The starting design was a 66-residue minibinder that laid its second helix across a largely hydrophobic patch of carbon monoxide dehydrogenase from Candidatus Marsarchaeota group 1. All structures and binding outcomes here were computed, and none was measured.

Target sequence, possibly a single domain of the protein: MEITGSYTVSQDISTVISLSSDMTKIAPCLKGVTQVEKLTPENLIGRIKVSVGIVKGTFDLNATVKKLSEDSIELMLILKGTLGTAEGIIVVKASNLQGKTQLTWKGDVELKGLAANIGKSLVEQVSNSLVEEIYKCLFR

Starting binder: EKALPLDITEKQGKKVKDVFIKDAGIPVDVRYEGGITILYVAKENELKAEAILEFLALFYEKFFNN

Computed backbone of the complex, before any changes:
Amino acid sequence: MEITGSYTVSQDISTVISLSSDMTKIAPCLKGVTQVEKLTPENLIGRIKVSVGIVKGTFDLNATVKKLSEDSIELMLILKGTLGTAEGIIVVKASNLQGKTQLTWKGDVELKGLAANIGKSLVEQVSNSLVEEIYKCLFR
Amino acid sequence: EKALPLDITEKQGKKVKDVFIKDAGIPVDVRYEGGITILYVAKENELKAEAILEFLALFYEKFFNN
């Protein structure tokens, strides 16, 4: 399913692209990671453990980031759990807007397994919140 | 019917109910009883409900605290 969003920061485009194309900078901004097996500028392999009351989940995480151009990056995320898999590809583009940097993104998110009933509205809201939290964390 | 006690507030439980009914199309009842939020779901939907809750828990801080 397709998702879109935007966010604005005060840093210039080159700074935004440099930091957000480096997984070593992004990884500390991904909350919930309890174990890191691999961390390079391009790739994070790790594990996430979560719970809500009696419901417990463990997800294997594979995240990849790639600079596409001087004003765009690609983020790929694979979360594999026992009850389902979430896969996403998000392209973020940076442009100048009134002296600030506007980030706009378009992505494709696929849910497999028992969670596949979750509708586009929630998937888009959660995905956009993730991208926003990454950039808020990078540029605090 | 299955009862799933959740470690969330009553207000957060209402958000969860909306997800199940409006986004997932799964009938549930969510009640706040004795200081605990409890989700009730038909037995045939228990595994689906657990999968949705696992997904929401990945974004616990963002979903439940905003």

Along that helix, binder Ala57 sat against target Val50, Ser51 and Val52, and binder Leu58 against target Ile48 and Phe59. Binder Ala51 met the target loop residues Leu83, Leu114 and Ala115, while binder Phe55, Phe59 and Phe63 together covered target Ile118, Leu122 and Val126. Backbone hydrogen bonds joined Pro5 in the binder's first strand to target Ile54, and Asp23 in its first helix to target Gly119. Each candidate was built on the best design so far, the baseline, and compared with it.

The first candidate combined Leu4Phe with Gly34Asp, and predicted binding improved. In the binder's first strand, Leu4 had touched only target Ile54, whereas the larger phenylalanine also reached Val55. Loop position 34 had no lasting contact before or after, making the extra hydrophobic coverage the likelier cause, although the substitutions were not separated. Binder Ala24, Glu50 and Phe64 also picked up target Asn117, Leu83 and Val52, respectively. Both substitutions were carried forward.

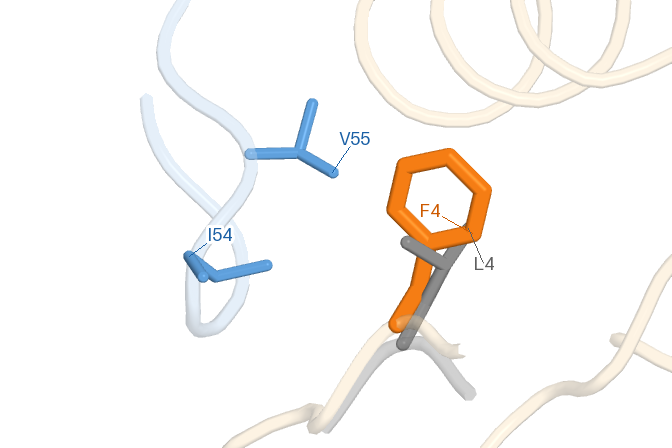
Leu4Phe is shown with the old side chain in gray, the new one in orange, and target Ile54 and Val55 in blue. Dashes in these pictures mark polar contacts in a single prediction; the text follows the consensus of the predictions, so the two can differ.

Phe59Tyr with Glu61Lys scored far below the baseline. In the second helix, binder Phe59 had rested on target Val126, and Glu61 had formed a salt bridge with target Lys31. The candidate could not be placed reliably. A hydroxyl in a nonpolar contact and a positive charge facing lysine were both plausible liabilities.

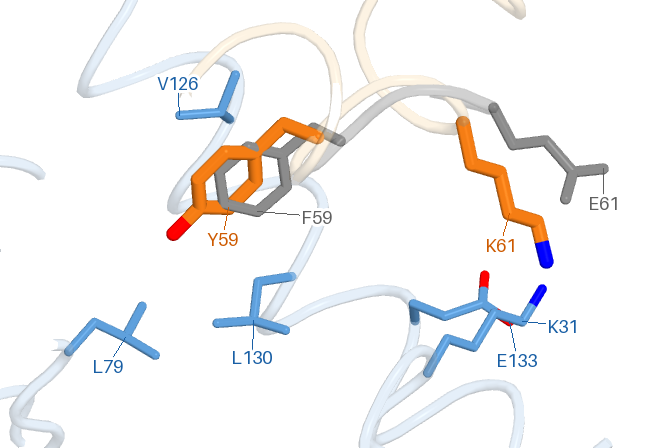
Phe59Tyr and Glu61Lys are overlaid on the earlier pose, near target Lys31, Val126 and Leu130.

Asp7Asn and Glu50Ile left predicted binding essentially unchanged. In the binder loop, Asn7 stayed against target Gly53 but lost the aspartate's hydrogen bond to its backbone. In the second helix, Ile50 touched target Leu83 as glutamate had. The hydrogen bond seemed dispensable, unless something offset its loss, such as binder Leu53 newly meeting target Val52. Neither substitution was kept.

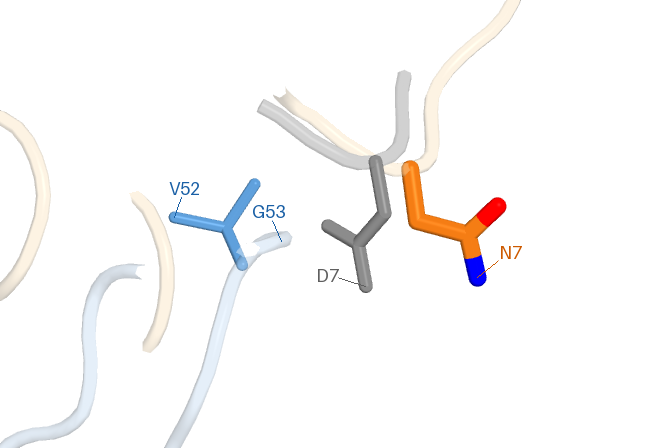
Asp7Asn appears beside target Val52 and Gly53.

Pairing Asp7Tyr with Glu54Ile reduced predicted binding. Binder Asp7 had bonded to target Gly53, and Glu54 in the second helix had lain across target Gly57, Phe59 and Leu83. No dependable arrangement emerged, so it remained unclear whether the bulky ring, the branched isoleucine or both were responsible.

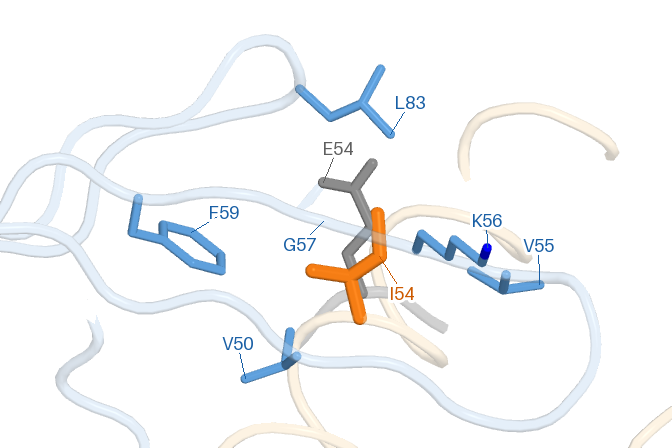
Glu54Ile is drawn with target residues including Gly57, Phe59 and Leu83.

The candidate carrying Glu50Phe and Ile52Leu scored below the baseline. Binder Phe50 added target Val55 to the existing Leu83 contact, and nearby Leu52 retained target Ile118. However, binder Ala24, Ala51 and Lys62 parted from target Asn117, Ala115 and Ser129, respectively. The new shapes may have shifted the helix, costing more than the local gain was worth.

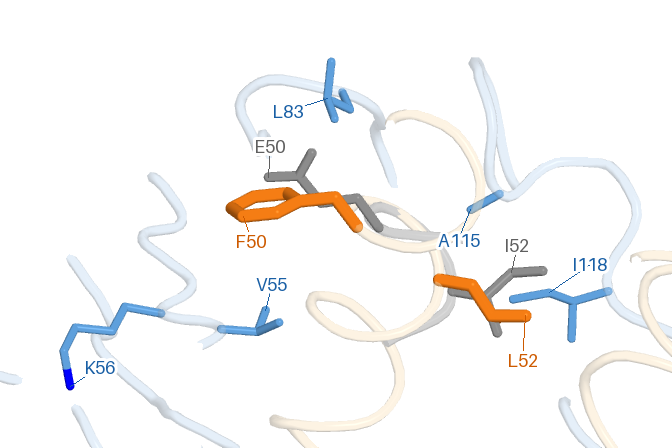
Glu50Phe and Ile52Leu are shown with target Val55, Leu83, Ala115 and Ile118.

With Glu61Asp and Phe64Val, predicted binding was reduced. The shorter acid still paired with target Lys31, but valine, late in the second helix, no longer reached target Val52 as phenylalanine had. Binder Asp7 also lost target Gly53, and binder Ala51 lost target Ala115. Lost packing therefore seemed a better explanation than charge.

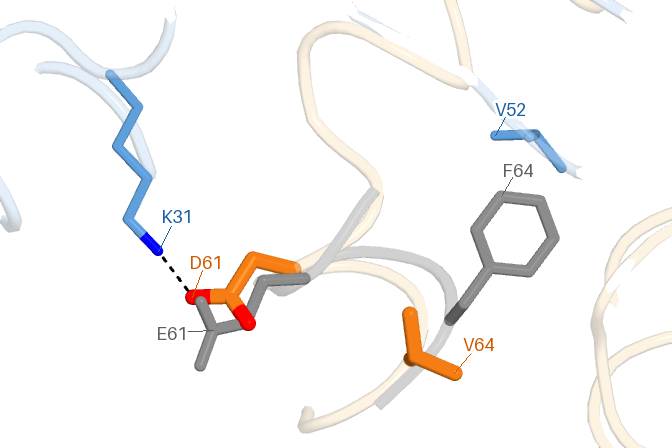
Glu61Asp and Phe64Val appear with target Lys31 and Val52.

Pro5Trp together with Ala57Phe sharply reduced predicted binding. Binder Pro5 had both packed against and hydrogen-bonded to target Ile54, while Ala57 had sat close to the target strand from Val50 to Val52. The model gave no trustworthy complex. A phenyl ring probably lacked room where a methyl group had fitted, though tryptophan could also have disturbed the backbone pairing.

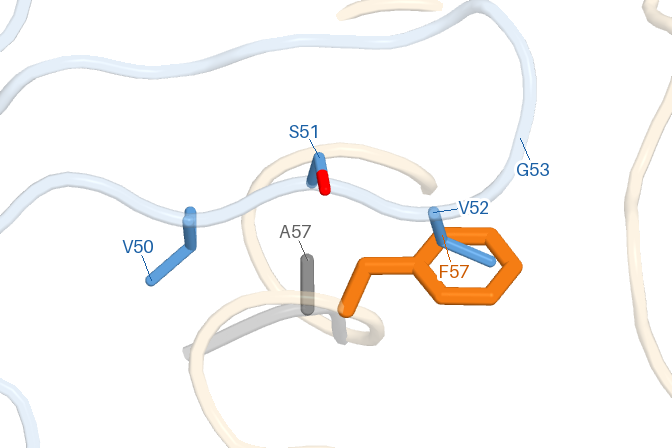
Ala57Phe is superimposed on the earlier pose beside target Val50, Ser51, Val52 and Gly53.

Phe4Met and Asp7Gln scored far below the baseline. The original binder residues had held one target stretch, Phe4 at Ile54 and Val55, and Asp7 at Gly53. The candidate's placement was uncertain, so weakened packing along this stretch was only a possible explanation.

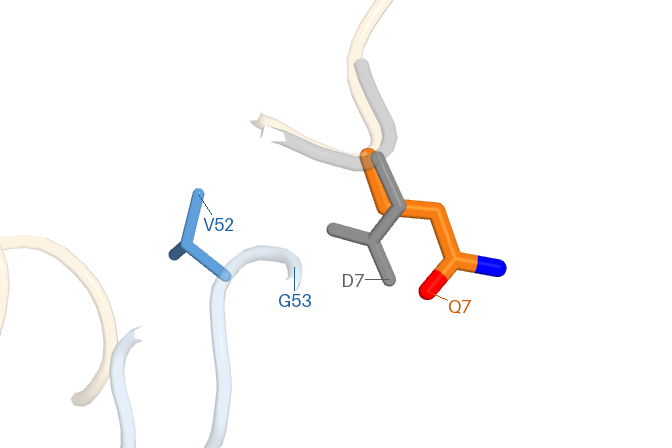
Asp7Gln is drawn next to target Val52 and Gly53.

Next came Ile26His with Phe63Ile, which reduced predicted binding. Binder loop residue Ile26 had only grazed target Asn117, and histidine found no regular partner. Binder position 63 moved from target Leu122 to Gln125 and Val126, while contacts with target Asn117 and Ala115 and the hydrogen bond to Gly53 disappeared elsewhere. The aromatic ring may have seated the helix better than the branched side chain.

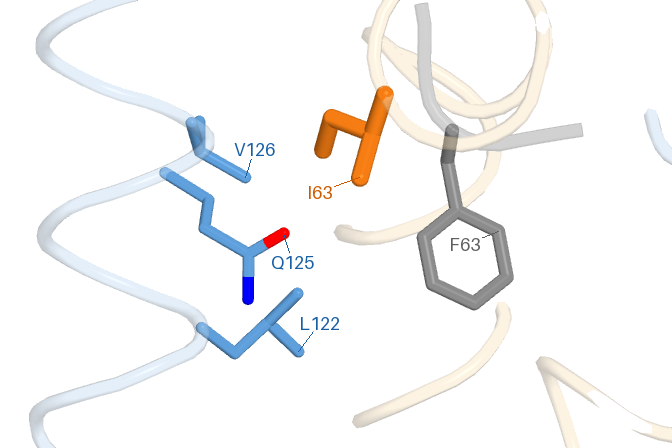
Phe63Ile is shown among target Leu122, Gln125 and Val126.

Tyr60Arg with Lys62Ile scored above the baseline. In the second helix, position 60 traded packing against target Val52 for a hydrogen bond to the backbone of target Ser51. Binder position 62 gave up its salt bridge to target Glu133, kept Ser129 and gained Leu130. Arginine is a good donor to backbone oxygen, and isoleucine suits a leucine neighbor, so either could have helped. Both entered the baseline.

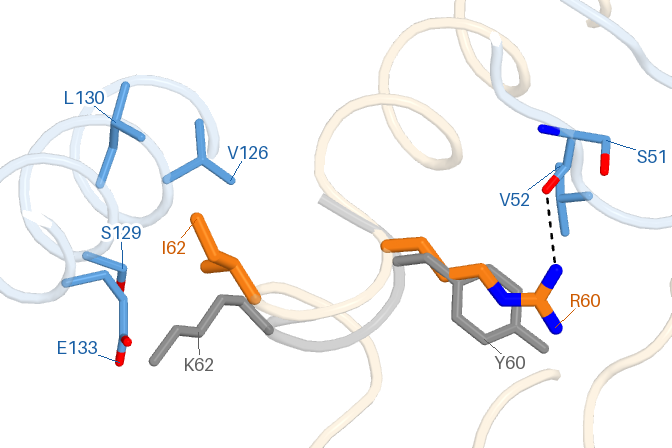
Lys62Ile and Tyr60Arg appear with target Ser51, Val52, Ser129, Leu130 and Glu133.

Ala24Val alone made no appreciable difference to predicted binding. This residue in the binder's first helix kept target Asn117 and added Ile118. There was apparently room for a larger side chain but little reward, and alanine stayed.

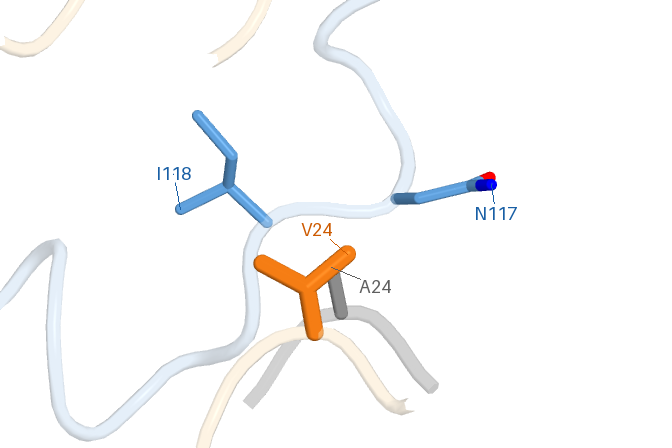
Ala24Val is drawn beside target Asn117 and Ile118.

When Glu50Asp was combined with Ile62Thr, predicted binding was greatly reduced. Binder Glu50 had touched target Leu83, and Ile62 had touched target Ser129 and Leu130. No reliable binding mode was found. Both replacements offered less nonpolar surface, which might have loosened the helix at two separate points.

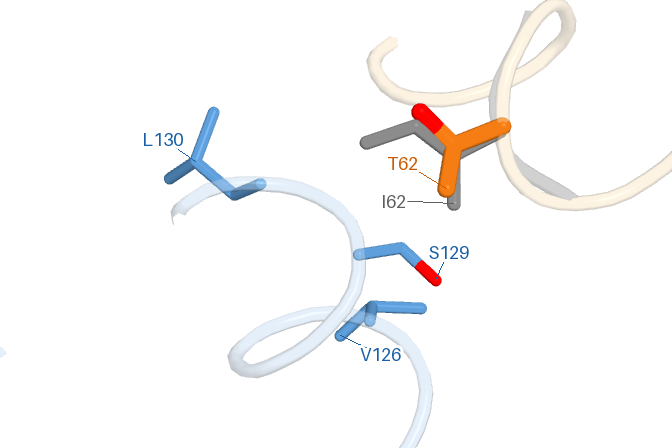
Ile62Thr is laid onto the earlier pose with target Val126, Ser129 and Leu130.

Leu47Glu scored about level with the baseline. Either side chain at this second-helix position merely brushed target Leu83 and Leu114. The salt bridge from binder Glu61 to target Lys31 disappeared without evident cost, suggesting that it was not essential. The substitution was not adopted.

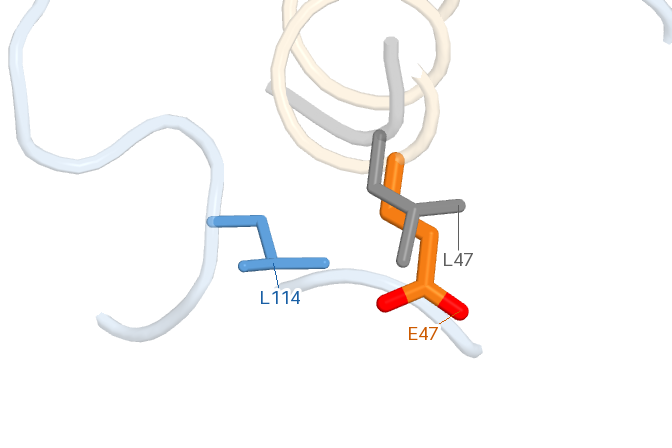
Leu47Glu is shown near target Leu114.

Glu54Trp on its own reduced predicted binding. Glutamate had lain against target Gly57 and Phe59, while tryptophan kept Phe59, left Gly57 and reached Gly81, Leu83 and Gly84. Despite some gains elsewhere, binder Ala24, Ala51 and Glu61 lost their respective target partners Asn117, Ala115 and Lys31. The large ring seemed to fit only by altering how the binder sat.

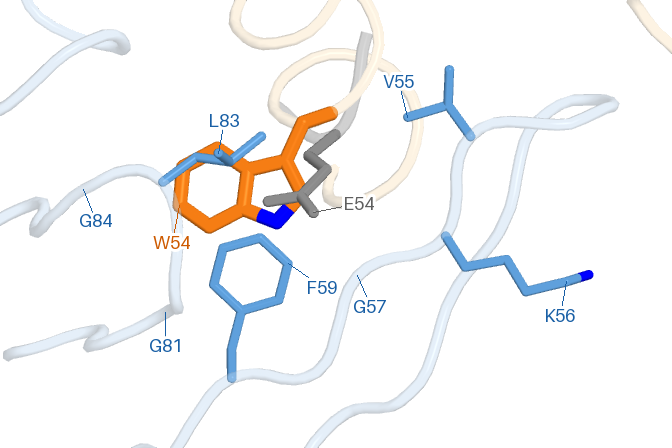
Glu54Trp appears among target Gly57, Phe59, Gly81, Leu83 and Gly84.

Asn66Met scored far above the baseline. The binder's terminal asparagine had made no persistent contact, whereas methionine lay against Gln125 and Val126 on the target helix. Binder Lys48, Ile52 and Ile62 also gained target Leu114, Ala115 and Val126, respectively, although Phe55 lost target Leu122. The flexible, nonpolar side chain probably anchored a loose end, and it was carried forward.

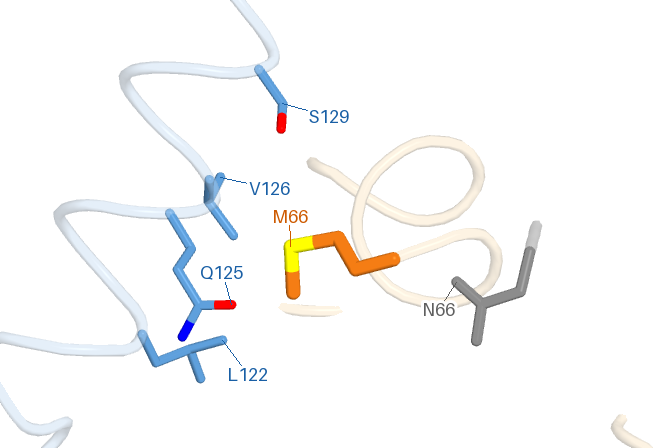
Asn66Met is shown with the old binder laid onto the new pose, beside target Leu122, Gln125, Val126 and Ser129.

Phe4Tyr and Phe55Leu together reduced predicted binding. Binder Tyr4 preserved the contacts with target Ile54 and Val55, but position 55 in the second helix switched from target Leu111 and Ile118 to Phe59 and Ala115. Binder Ala24 and Glu50 also lost target Asn117 and Leu83, respectively. Removing the ring at 55 looked the likelier cause, though the added hydroxyl could not be excluded. Neither substitution was retained.

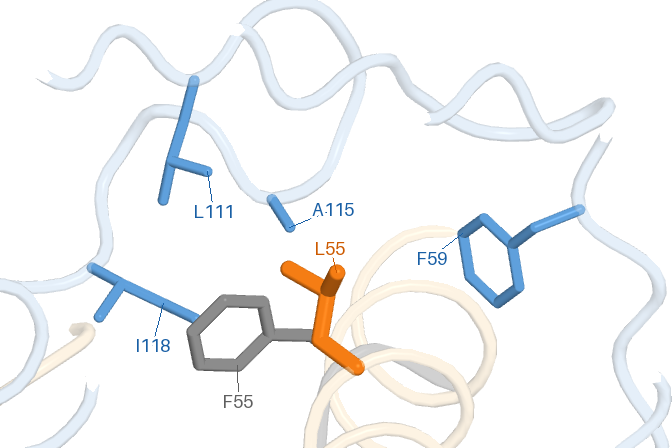
Phe55Leu is drawn with target Phe59, Leu111, Ala115 and Ile118.

The best design overall carried Leu4Phe, Gly34Asp, Tyr60Arg, Lys62Ile and Asn66Met. It scored far above the starting design, and its interface was predicted with confidence.

Final binder: EKAFPLDITEKQGKKVKDVFIKDAGIPVDVRYEDGITILYVAKENELKAEAILEFLALFREIFFNM

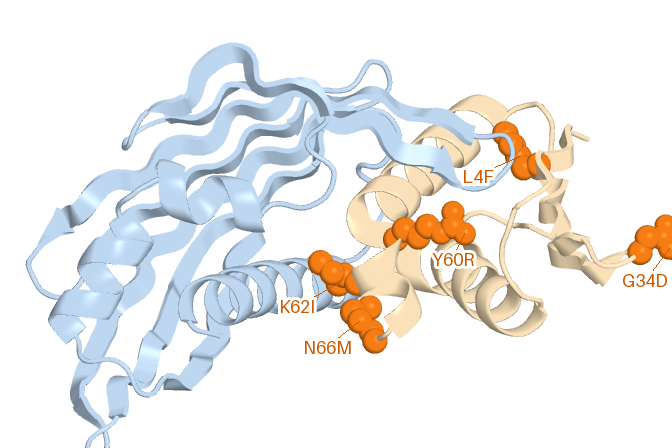
The whole final complex shows the target in pale blue and the binder in pale orange, with side chains changed from the start as orange spheres.

For this target, the predictions favored a hydrophobic helix with side chains sized to their places. Small binder residues at 51 and 57 sat against the target's loops and strand, Leu58 covered target Ile48 and Phe59, and phenylalanines at binder positions 55, 59 and 63 spanned target Leu111, Ile118, Leu122 and Val126. The clearest single gain came from methionine at binder position 66, against the target helix. Paired substitutions gave less direct support for phenylalanine at 4 and 64, arginine at 60 and isoleucine at 62. Backbone hydrogen bonds from binder Pro5 and Asp23 flanked this core in both the starting and final designs.

The predictions disfavored tryptophan at binder position 54. They also went against pairs of substitutions that put bulk at 5 and 57, removed rings at 4, 55, 63 or 64, added a hydroxyl at 59 or 62, or reversed the charge at 61, although individual blame remained uncertain. New contacts alone were no guarantee of better predicted binding, and several candidates that scored below the baseline had let go of the target loop at Ala115 and Asn117.